# Shaping a small binder for ammonia monooxygenase

A tryptophan on a target helix is the landmark of this site on ammonia monooxygenase, which also spans several strands and both ends of the chain shown. The binder is an 84-residue miniprotein.

Target sequence: MRTLSKILRADDQNSQLSFMCPGCKQVHIIKHGDGSGPRWAWNGDVEKPTFAPSILVRGKTLTDKGNRDIEDWREAGCPKGDQPFESVARVCHSFVTHGQIQFLADSTHELAGQTVDLPEFTE

Starting binder: NDIKGLFLFTDEGFEELRIKVREDEEEVDKILSKLTKTEIQIAFAMLGQAMGYDSLYIGKVSLENARAIFKFALKEYEEELKNR

Backbone model:
Amino acid sequence: MRTLSKILRADDQNSQLSFMCPGCKQVHIIKHGDGSGPRWAWNGDVEKPTFAPSILVRGKTLTDKGNRDIEDWREAGCPKGDQPFESVARVCHSFVTHGQIQFLADSTHELAGQTVDLPEFTE
Amino acid sequence: NDIKGLFLFTDEGFEELRIKVREDEEEVDKILSKLTKTEIQIAFAMLGQAMGYDSLYIGKVSLENARAIFKFALKEYEEELKNR
Repeated sequence: MRTLSKILRADDQNSQLSFMCPGCKQVHIIKHGDGSGPRWAWNGDVEKPTFAPSILVRGKTLTDKGNRDIEDWREAGCPKGDQPFESVARVCHSFVTHGQIQFLADSTHELAGQTVDLPEFTE
Repeated sequence: NDIKGLFLFTDEGFEELRIKVREDEEEVDKILSKLTKTEIQIAFAMLGQAMGYDSLYIGKVSLENARAIFKFALKEYEEELKNR
């Protein structure tokens, strides 16, 4: 992983960009340039990135019960079998413009509808 | 001169890790044990994208538990691919 700035990281081949999402409090990745899969245009600015089009991140996260069940599963030695770790859907929908992230109202986190600066990586 | 044997931050590195989880699980454990919090978050995002989500989110878990969850999810995904 390569550091491009305090807010932007890239893979070793500079085809994938990573930033910290302050709404999800977790890293998002996007791809730029040529290649398979969805691709974003990037203004090339490492300090004040703009990506187009919008970024829609749909995923799932473990519930509190799911996290407890995984802890129990690990303590039991990771037994094979049915391990239904409970999770819920999450949505983060945003525009990144000039180093700021604007969250659309369909985002499922506390910053939905707000615009904030992209935070610096702390690691 | 061991390069960190994990290229999971590229598509090629992730695919290598996916295959390796079936073939050399102990090596995968070594690779995962070296990941920082940020690196495991990127790993989850890449796995989520491979599975047809745009990301997978880590809950409020220890870094050790996050590594174990990632390995479990990666094994499940590899098994799913073999059965297609």

All structures and binding outcomes here are computed predictions, untested by experiment. Each round mutates the baseline, the best binder so far, and its mutations carry forward only when it becomes the new baseline.

## The central loop and helix 3

Binder Ala45 rests on target Ile29, and the backbone of binder Ile58 hydrogen-bonds to target Gln26. Is Ala45 to Glu with Ile58 to Gln harmful or helpful? Neither, the prediction suggests. Glu45 still meets Ile29, while Gln58 only grazes the target.

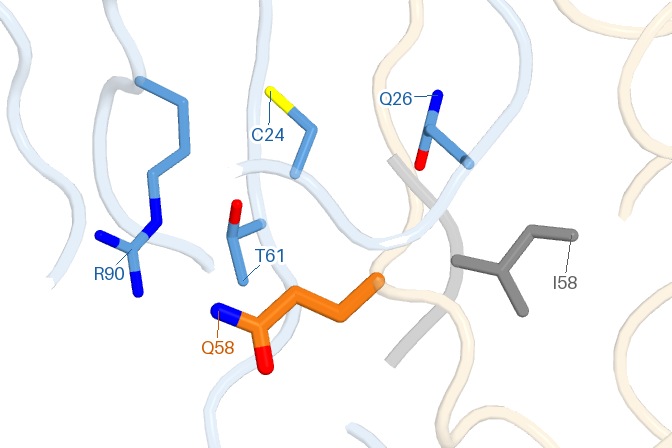
Ile58 to Gln near target Gln26, Thr61 and Arg90, with the old side chain gray, the new orange and target residues blue. Dashes in these pictures mark polar contacts in a single prediction; the description keeps to bonds found in a majority of the models.

Does Gly59 to Asn, at a loop position just brushing target Thr61, hurt binding? No, it is predicted to help, and becomes the baseline. Asn59 lies against target Lys25 and its backbone bonds to target Gln26, probably anchoring the loop.

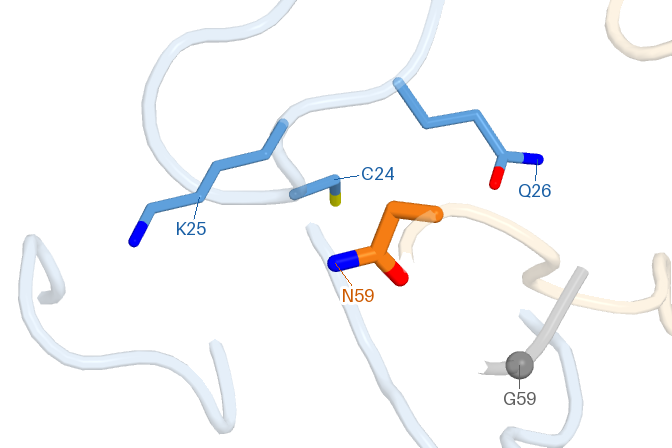
Gly59 to Asn near target Lys25 and Gln26, with the old binder overlaid on the new pose.

Binder Thr38 touches target Phe121 and hydrogen-bonds to target Glu123; binder Lys37 and Glu39 make little or no contact. What is the verdict on Lys37 to Arg, Thr38 to Arg and Glu39 to Val? Unfavourable, with weaker predicted binding. Arg38 forms a salt bridge with Glu123 but approaches target Arg9, so repulsion may contribute.

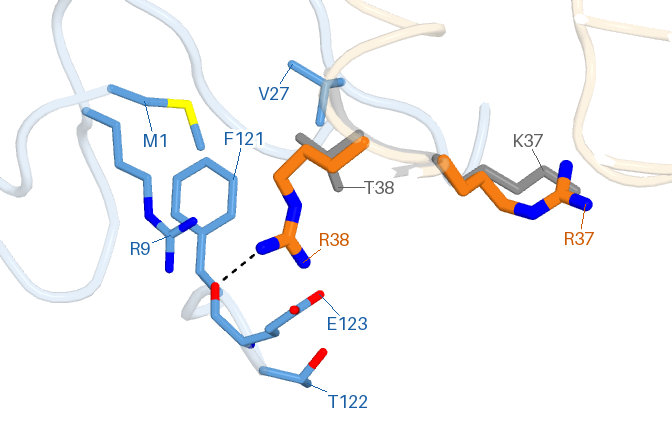
Thr38 to Arg and Lys37 to Arg, with target Arg9, Phe121 and Glu123.

Binder Ile42 sits against target Met1 and Val27. With Ile42 to Leu, does predicted binding go down? No, it holds steady. Leucine keeps only the Met1 contact, but a similar hydrophobic side chain seems sufficient.

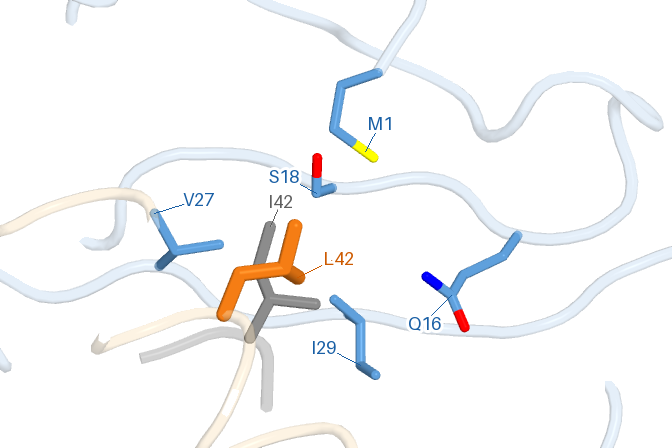
Ile42 to Leu beside target Met1 and Val27.

Binder Tyr53 skims target Lys60, while binder Leu56 contacts target Gln26, Lys60 and Leu62. Do Tyr53 to Glu and Leu56 to Ser leave affinity intact? No, predicted affinity drops. Both replacements make little or no contact, suggesting that the loop misses leucine's nonpolar bulk.

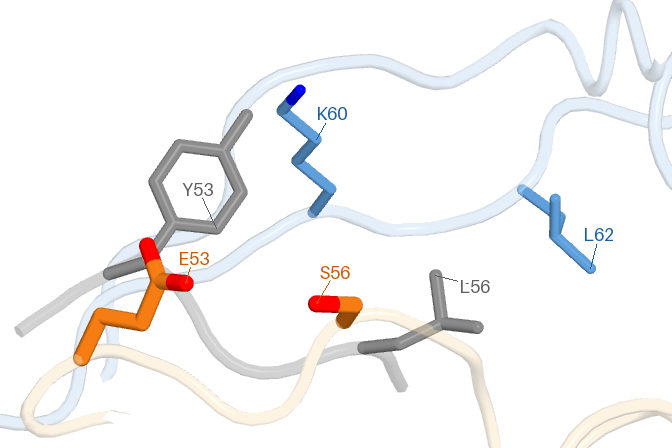
Leu56 to Ser and Tyr53 to Glu, with target Lys60 and Leu62.

Binder Thr38 holds target Glu123, and binder Gln41 lies on target Gln26 and Val27, bonding to the latter's backbone. Does Thr38 to Asp with Gln41 to Phe lose or gain affinity? It is predicted to lose heavily. No reliable bound arrangement emerges, though aspartate could repel Glu123 and phenylalanine cannot supply glutamine's hydrogen bond.

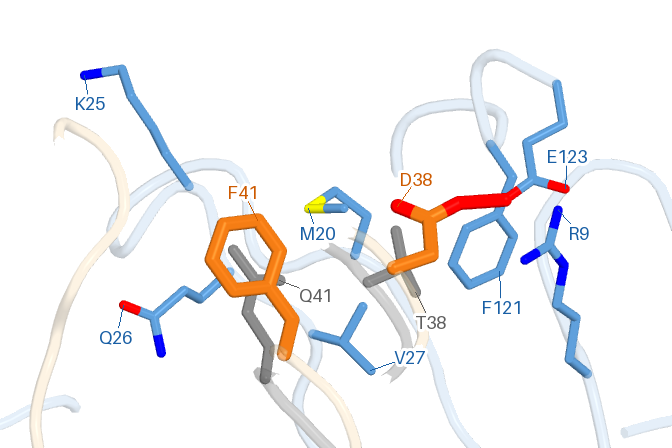
Thr38 to Asp and Gln41 to Phe, with target Val27 and Glu123.

## The amino-terminal loop, strand edge and helices

Binder Phe7 has no stable target partner, and binder Asp54 leans on target Arg58. Is Phe7 to Asp with Asp54 to Glu harmful or helpful? Very helpful, by prediction, and both enter the baseline. Asp7 hydrogen-bonds to the backbones of target Met1 and Asp12, despite the latter's matching charge, while Glu54 touches target Arg58 and Gly59. The new bonds may matter, but neither mutation is tested alone.

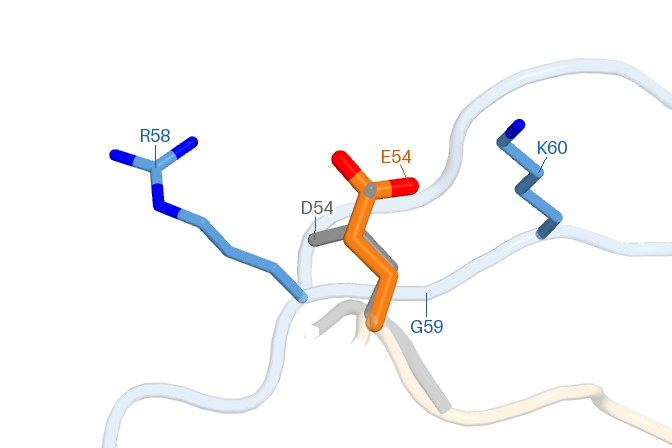
Asp54 to Glu beside target Arg58, Gly59 and Lys60.

Does Thr38 to Lys, replacing the threonine bonded to target Glu123, hurt binding? Yes, predicted binding suffers greatly. Lysine reaches target Met20 and the backbone of target Thr122 but gives up the Glu123 hydrogen bonds. Fit apparently matters more here than opposite charge.

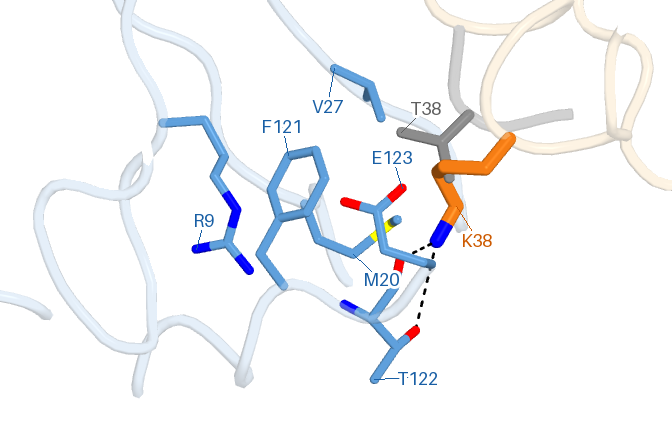
Thr38 to Lys among target Met20, Thr122 and Glu123.

Binder Ser55 pairs backbones with target Arg58 and Lys60. Binder Ile69 touches target Ile70 and Phe85, and binder Phe72 meets target Trp73 and Gln83. What is the verdict on Ser55 to Gln, Ile69 to Leu and Phe72 to Tyr? Favourable: predicted binding improves, giving a new baseline. Gln55 and Tyr72 add hydrogen bonds to the backbones of target Val27 and Gly81 respectively, and Leu69 reaches Trp73. Any of these could contribute.

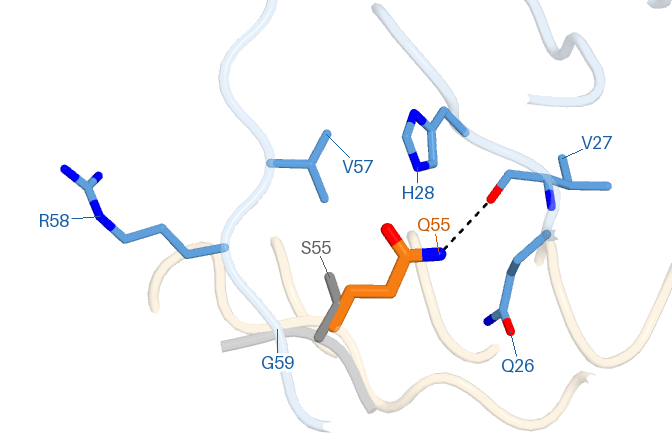
Ser55 to Gln near target Val27, Val57 and Arg58.

If Thr38 to Tyr places a ring where threonine meets target Phe121 and Glu123, does binding go down? Yes, it is predicted to drop. Tyrosine finds other partners, including target Met1 and Ser18, but these apparently cannot make up for losing Glu123.

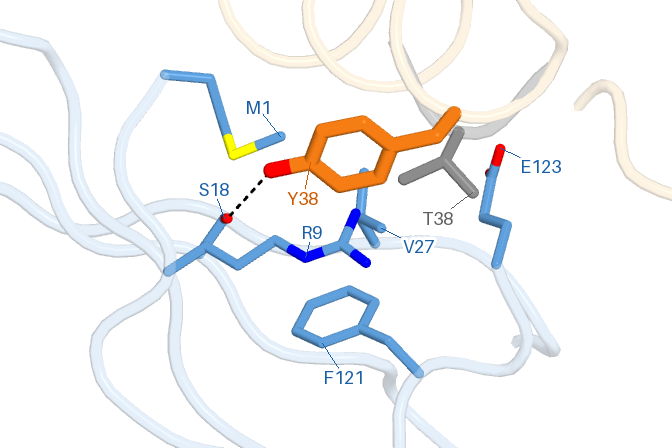
Thr38 to Tyr among target Met1, Ser18, Phe121 and Glu123.

Binder Asp7 bonds to target Met1 and Asp12, binder Lys37 grazes target Glu123, and binder Ala45 touches target Ile29. Do Asp7 to Leu, Lys37 to Met and Ala45 to Leu leave affinity intact? No, predicted affinity falls sharply. The binder shifts, and of the new residues only Leu45 keeps a steady contact. Losing aspartate's hydrogen bonds is one plausible cause.

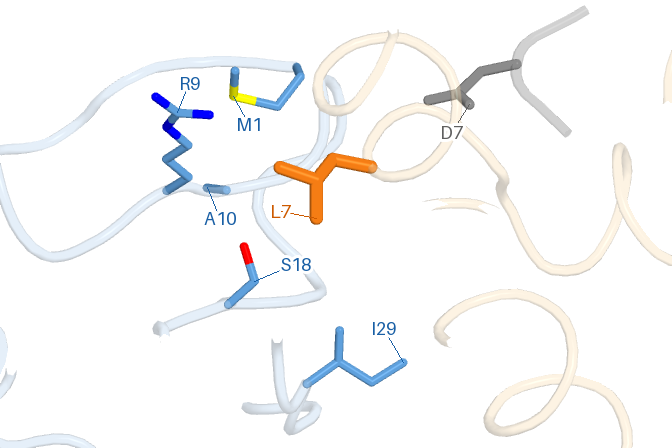
Asp7 to Leu with target Met1 and Arg9, the old binder overlaid on the new pose.

Binder Phe9 contacts target Met1 and Gln16, while binder Gln41 bonds to target Val27. Does Phe9 to Tyr with Gln41 to Asp lose or gain affinity? It loses much of its predicted affinity. Packing persists, but the hydrogen bonds to Gln16 and Val27 vanish. Aspartate, shorter and lacking an amide donor, probably cannot stand in for glutamine.

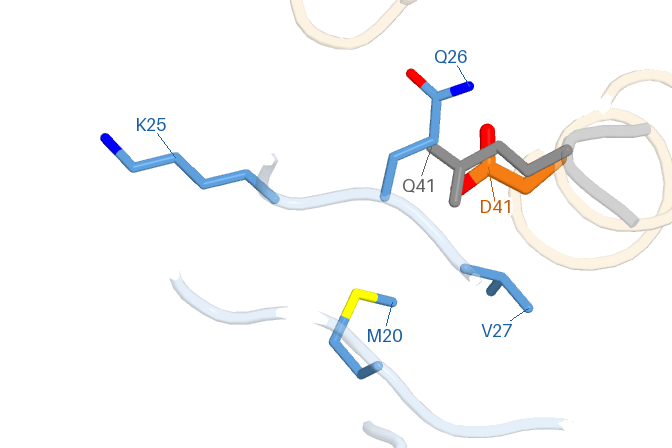
Gln41 to Asp beside target Gln26 and Val27.

Binder Thr10 nestles against target Asp11 and Gln13. Is Thr10 to Tyr harmful or helpful? Very harmful, the prediction says. Tyrosine retains Asp11, but binder Asp7 loses its hydrogen bonds and binder Phe9 leaves target Met1. The ring seems to unseat its neighbours.

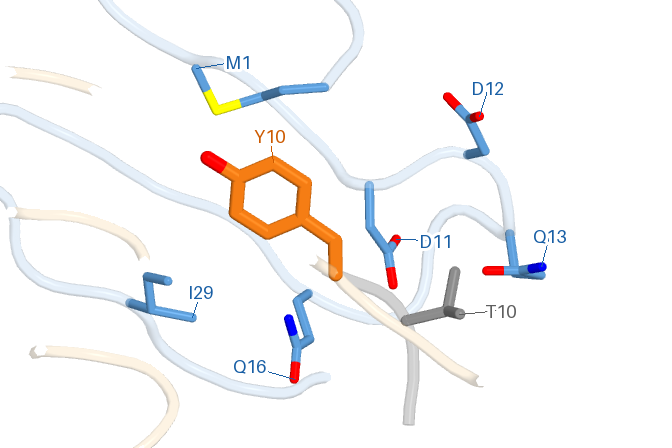
Thr10 to Tyr near target Met1, Asp11 and Gln13.

Binder Glu54 lightly brushes target Arg58 and Lys60. Does Glu54 to Trp hurt binding? Yes, severely in the model. Tryptophan settles on target Gly59 and Lys60, so the contacts do not explain the loss. This basic patch may prefer an acid.

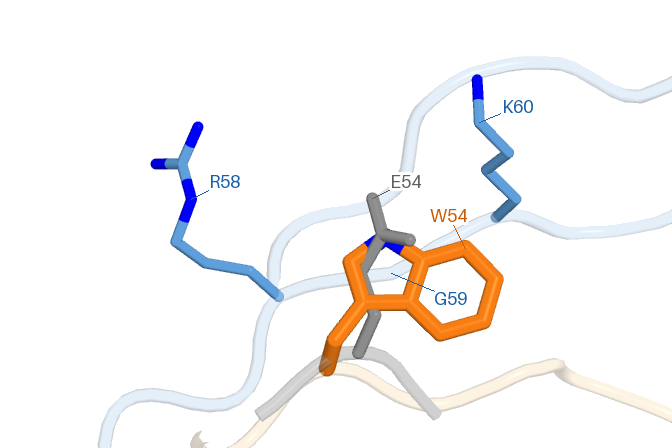
Glu54 to Trp beside target Arg58, Gly59 and Lys60.

Binder Asp7 and Phe9 both engage target Met1, and binder Gln41 holds target Val27. What is the verdict on Asp7 to Tyr, Phe9 to Glu and Gln41 to Lys? Unfavourable, with far weaker predicted binding. Glu9 bonds to the Met1 backbone, but Tyr7 disengages and Lys41 scarcely reaches the target, losses that probably outweigh it.

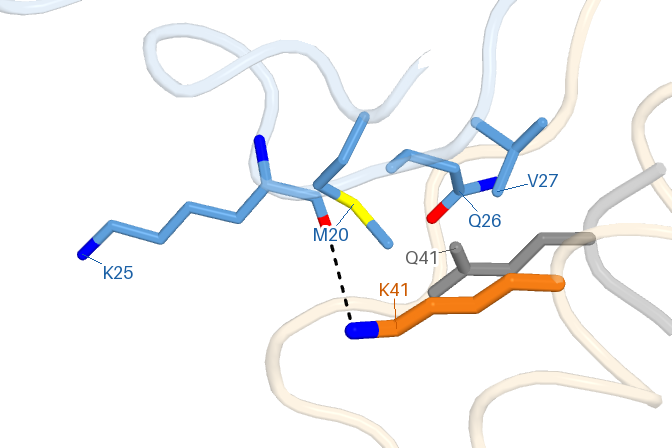
Gln41 to Lys near target Met20, Lys25 and Val27.

## Around the target's helix

Binder Val61 skims target Leu62 and Asn67, binder Glu64 touches target Arg74, and binder Leu69 meets target Ile70, Trp73 and Phe85. With Val61 to Ala, Glu64 to Gly and Leu69 to Phe, does binding go down? Yes, it is expected to drop. Ala61 and Gly64 make only slight contact, and Phe69 trades Trp73 for Leu62, suggesting a looser fit against the helix.

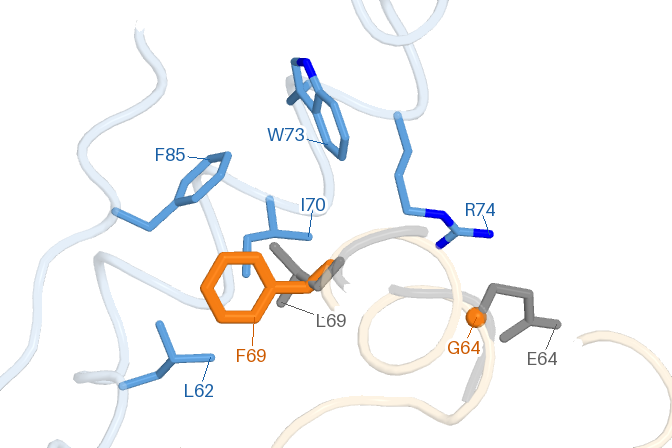
Leu69 to Phe and Glu64 to Gly, with target Leu62, Trp73 and Arg74.

## The target's amino terminus and strands

Does Thr10 to Ser, at the contact with target Asp11 and Gln13, leave affinity unchanged? No, predicted affinity increases, and serine joins the baseline. It hardly touches Asp11, while binder Glu39 gains target Met1 and binder Asn59 gains target Lys25. Given the tyrosine result, less bulk here may let the binder settle better.

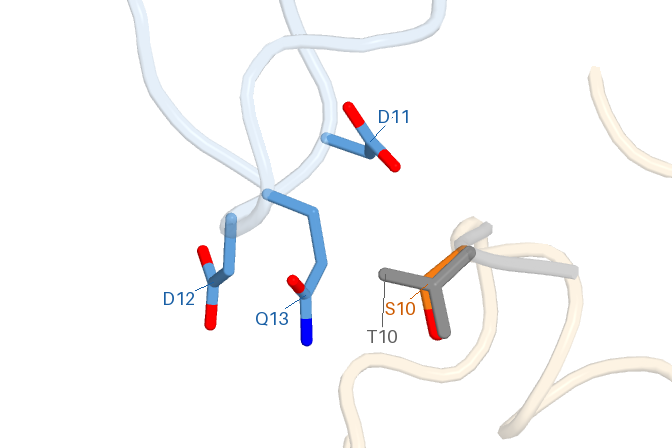
Thr10 to Ser beside target Asp11, Asp12 and Gln13.

Binder Ala45 touches target Ile29, and binder Tyr57 lies among target Cys24, Gln26, Val57, Thr61 and Arg90. Does Ala45 to Val with Tyr57 to Phe lose or gain affinity? Neither is predicted. Both keep most of their partners, so the tyrosine hydroxyl looks dispensable.

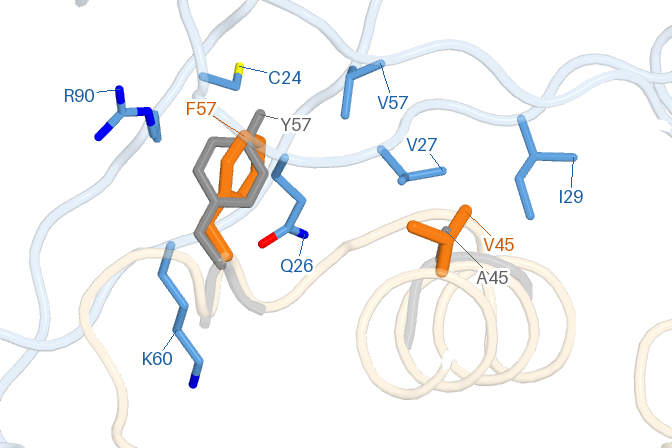
Tyr57 to Phe and Ala45 to Val, with target Cys24, Ile29 and Arg90.

Binder Gln41 and Tyr72 bond to target Val27 and Gly81 respectively, and binder Ile42 covers target Met1, Ser18 and Val27. Is combining Gln41 to Val, Ile42 to Arg and Tyr72 to Arg harmful or helpful? Very harmful, by prediction. Both bonds disappear, although Arg72 finds the backbone of target Gln83. Arg42 also brings charge beside nonpolar target Met1 and Ile29, which may add to the cost.

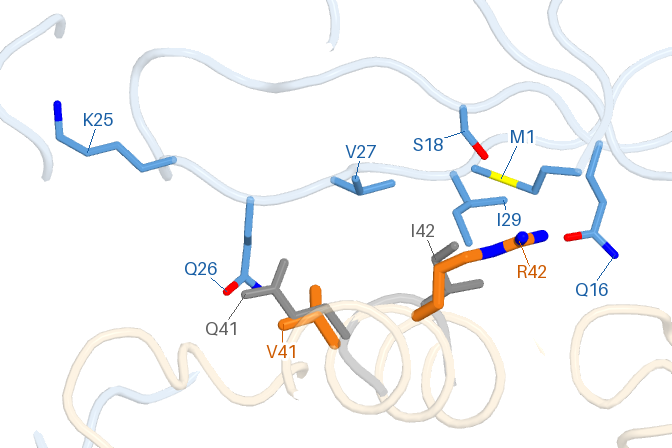
Ile42 to Arg and Gln41 to Val, with target Met1, Val27 and Ile29.

## The whole interface

The best design is the baseline set by Thr10 to Ser, predicted to bind far better than the start. It also carries Phe7 to Asp, Asp54 to Glu, Ser55 to Gln, Gly59 to Asn, Ile69 to Leu and Phe72 to Tyr.

Final binder: NDIKGLDLFSDEGFEELRIKVREDEEEVDKILSKLTKTEIQIAFAMLGQAMGYEQLYINKVSLENARALFKYALKEYEEELKNR

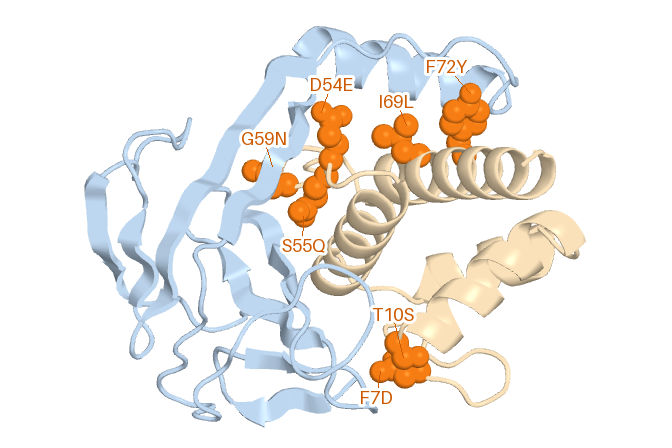
The final complex, with the target pale blue, the binder pale orange and the changed side chains as orange spheres.

The predictions favour binder side chains that hydrogen-bond to the target's backbone: Asp7, Gln41, Gln55 and Tyr72, although each is tested only alongside other mutations. Single mutations support Thr38 beside target Glu123, a small residue at binder position 10, glutamate over tryptophan at 54, and Asn59 against target Lys25.

Nonpolar packing comes from binder positions 9, 42, 56, 57 and 69, with leucine tolerated at 42 and phenylalanine at 57. The predictions argue against large side chains at 10 and 38, and against combinations that remove the hydrogen bonds at 7 or 41 or the packing at 56. Extra contacts seem to count for little when they displace well-placed hydrogen bonds.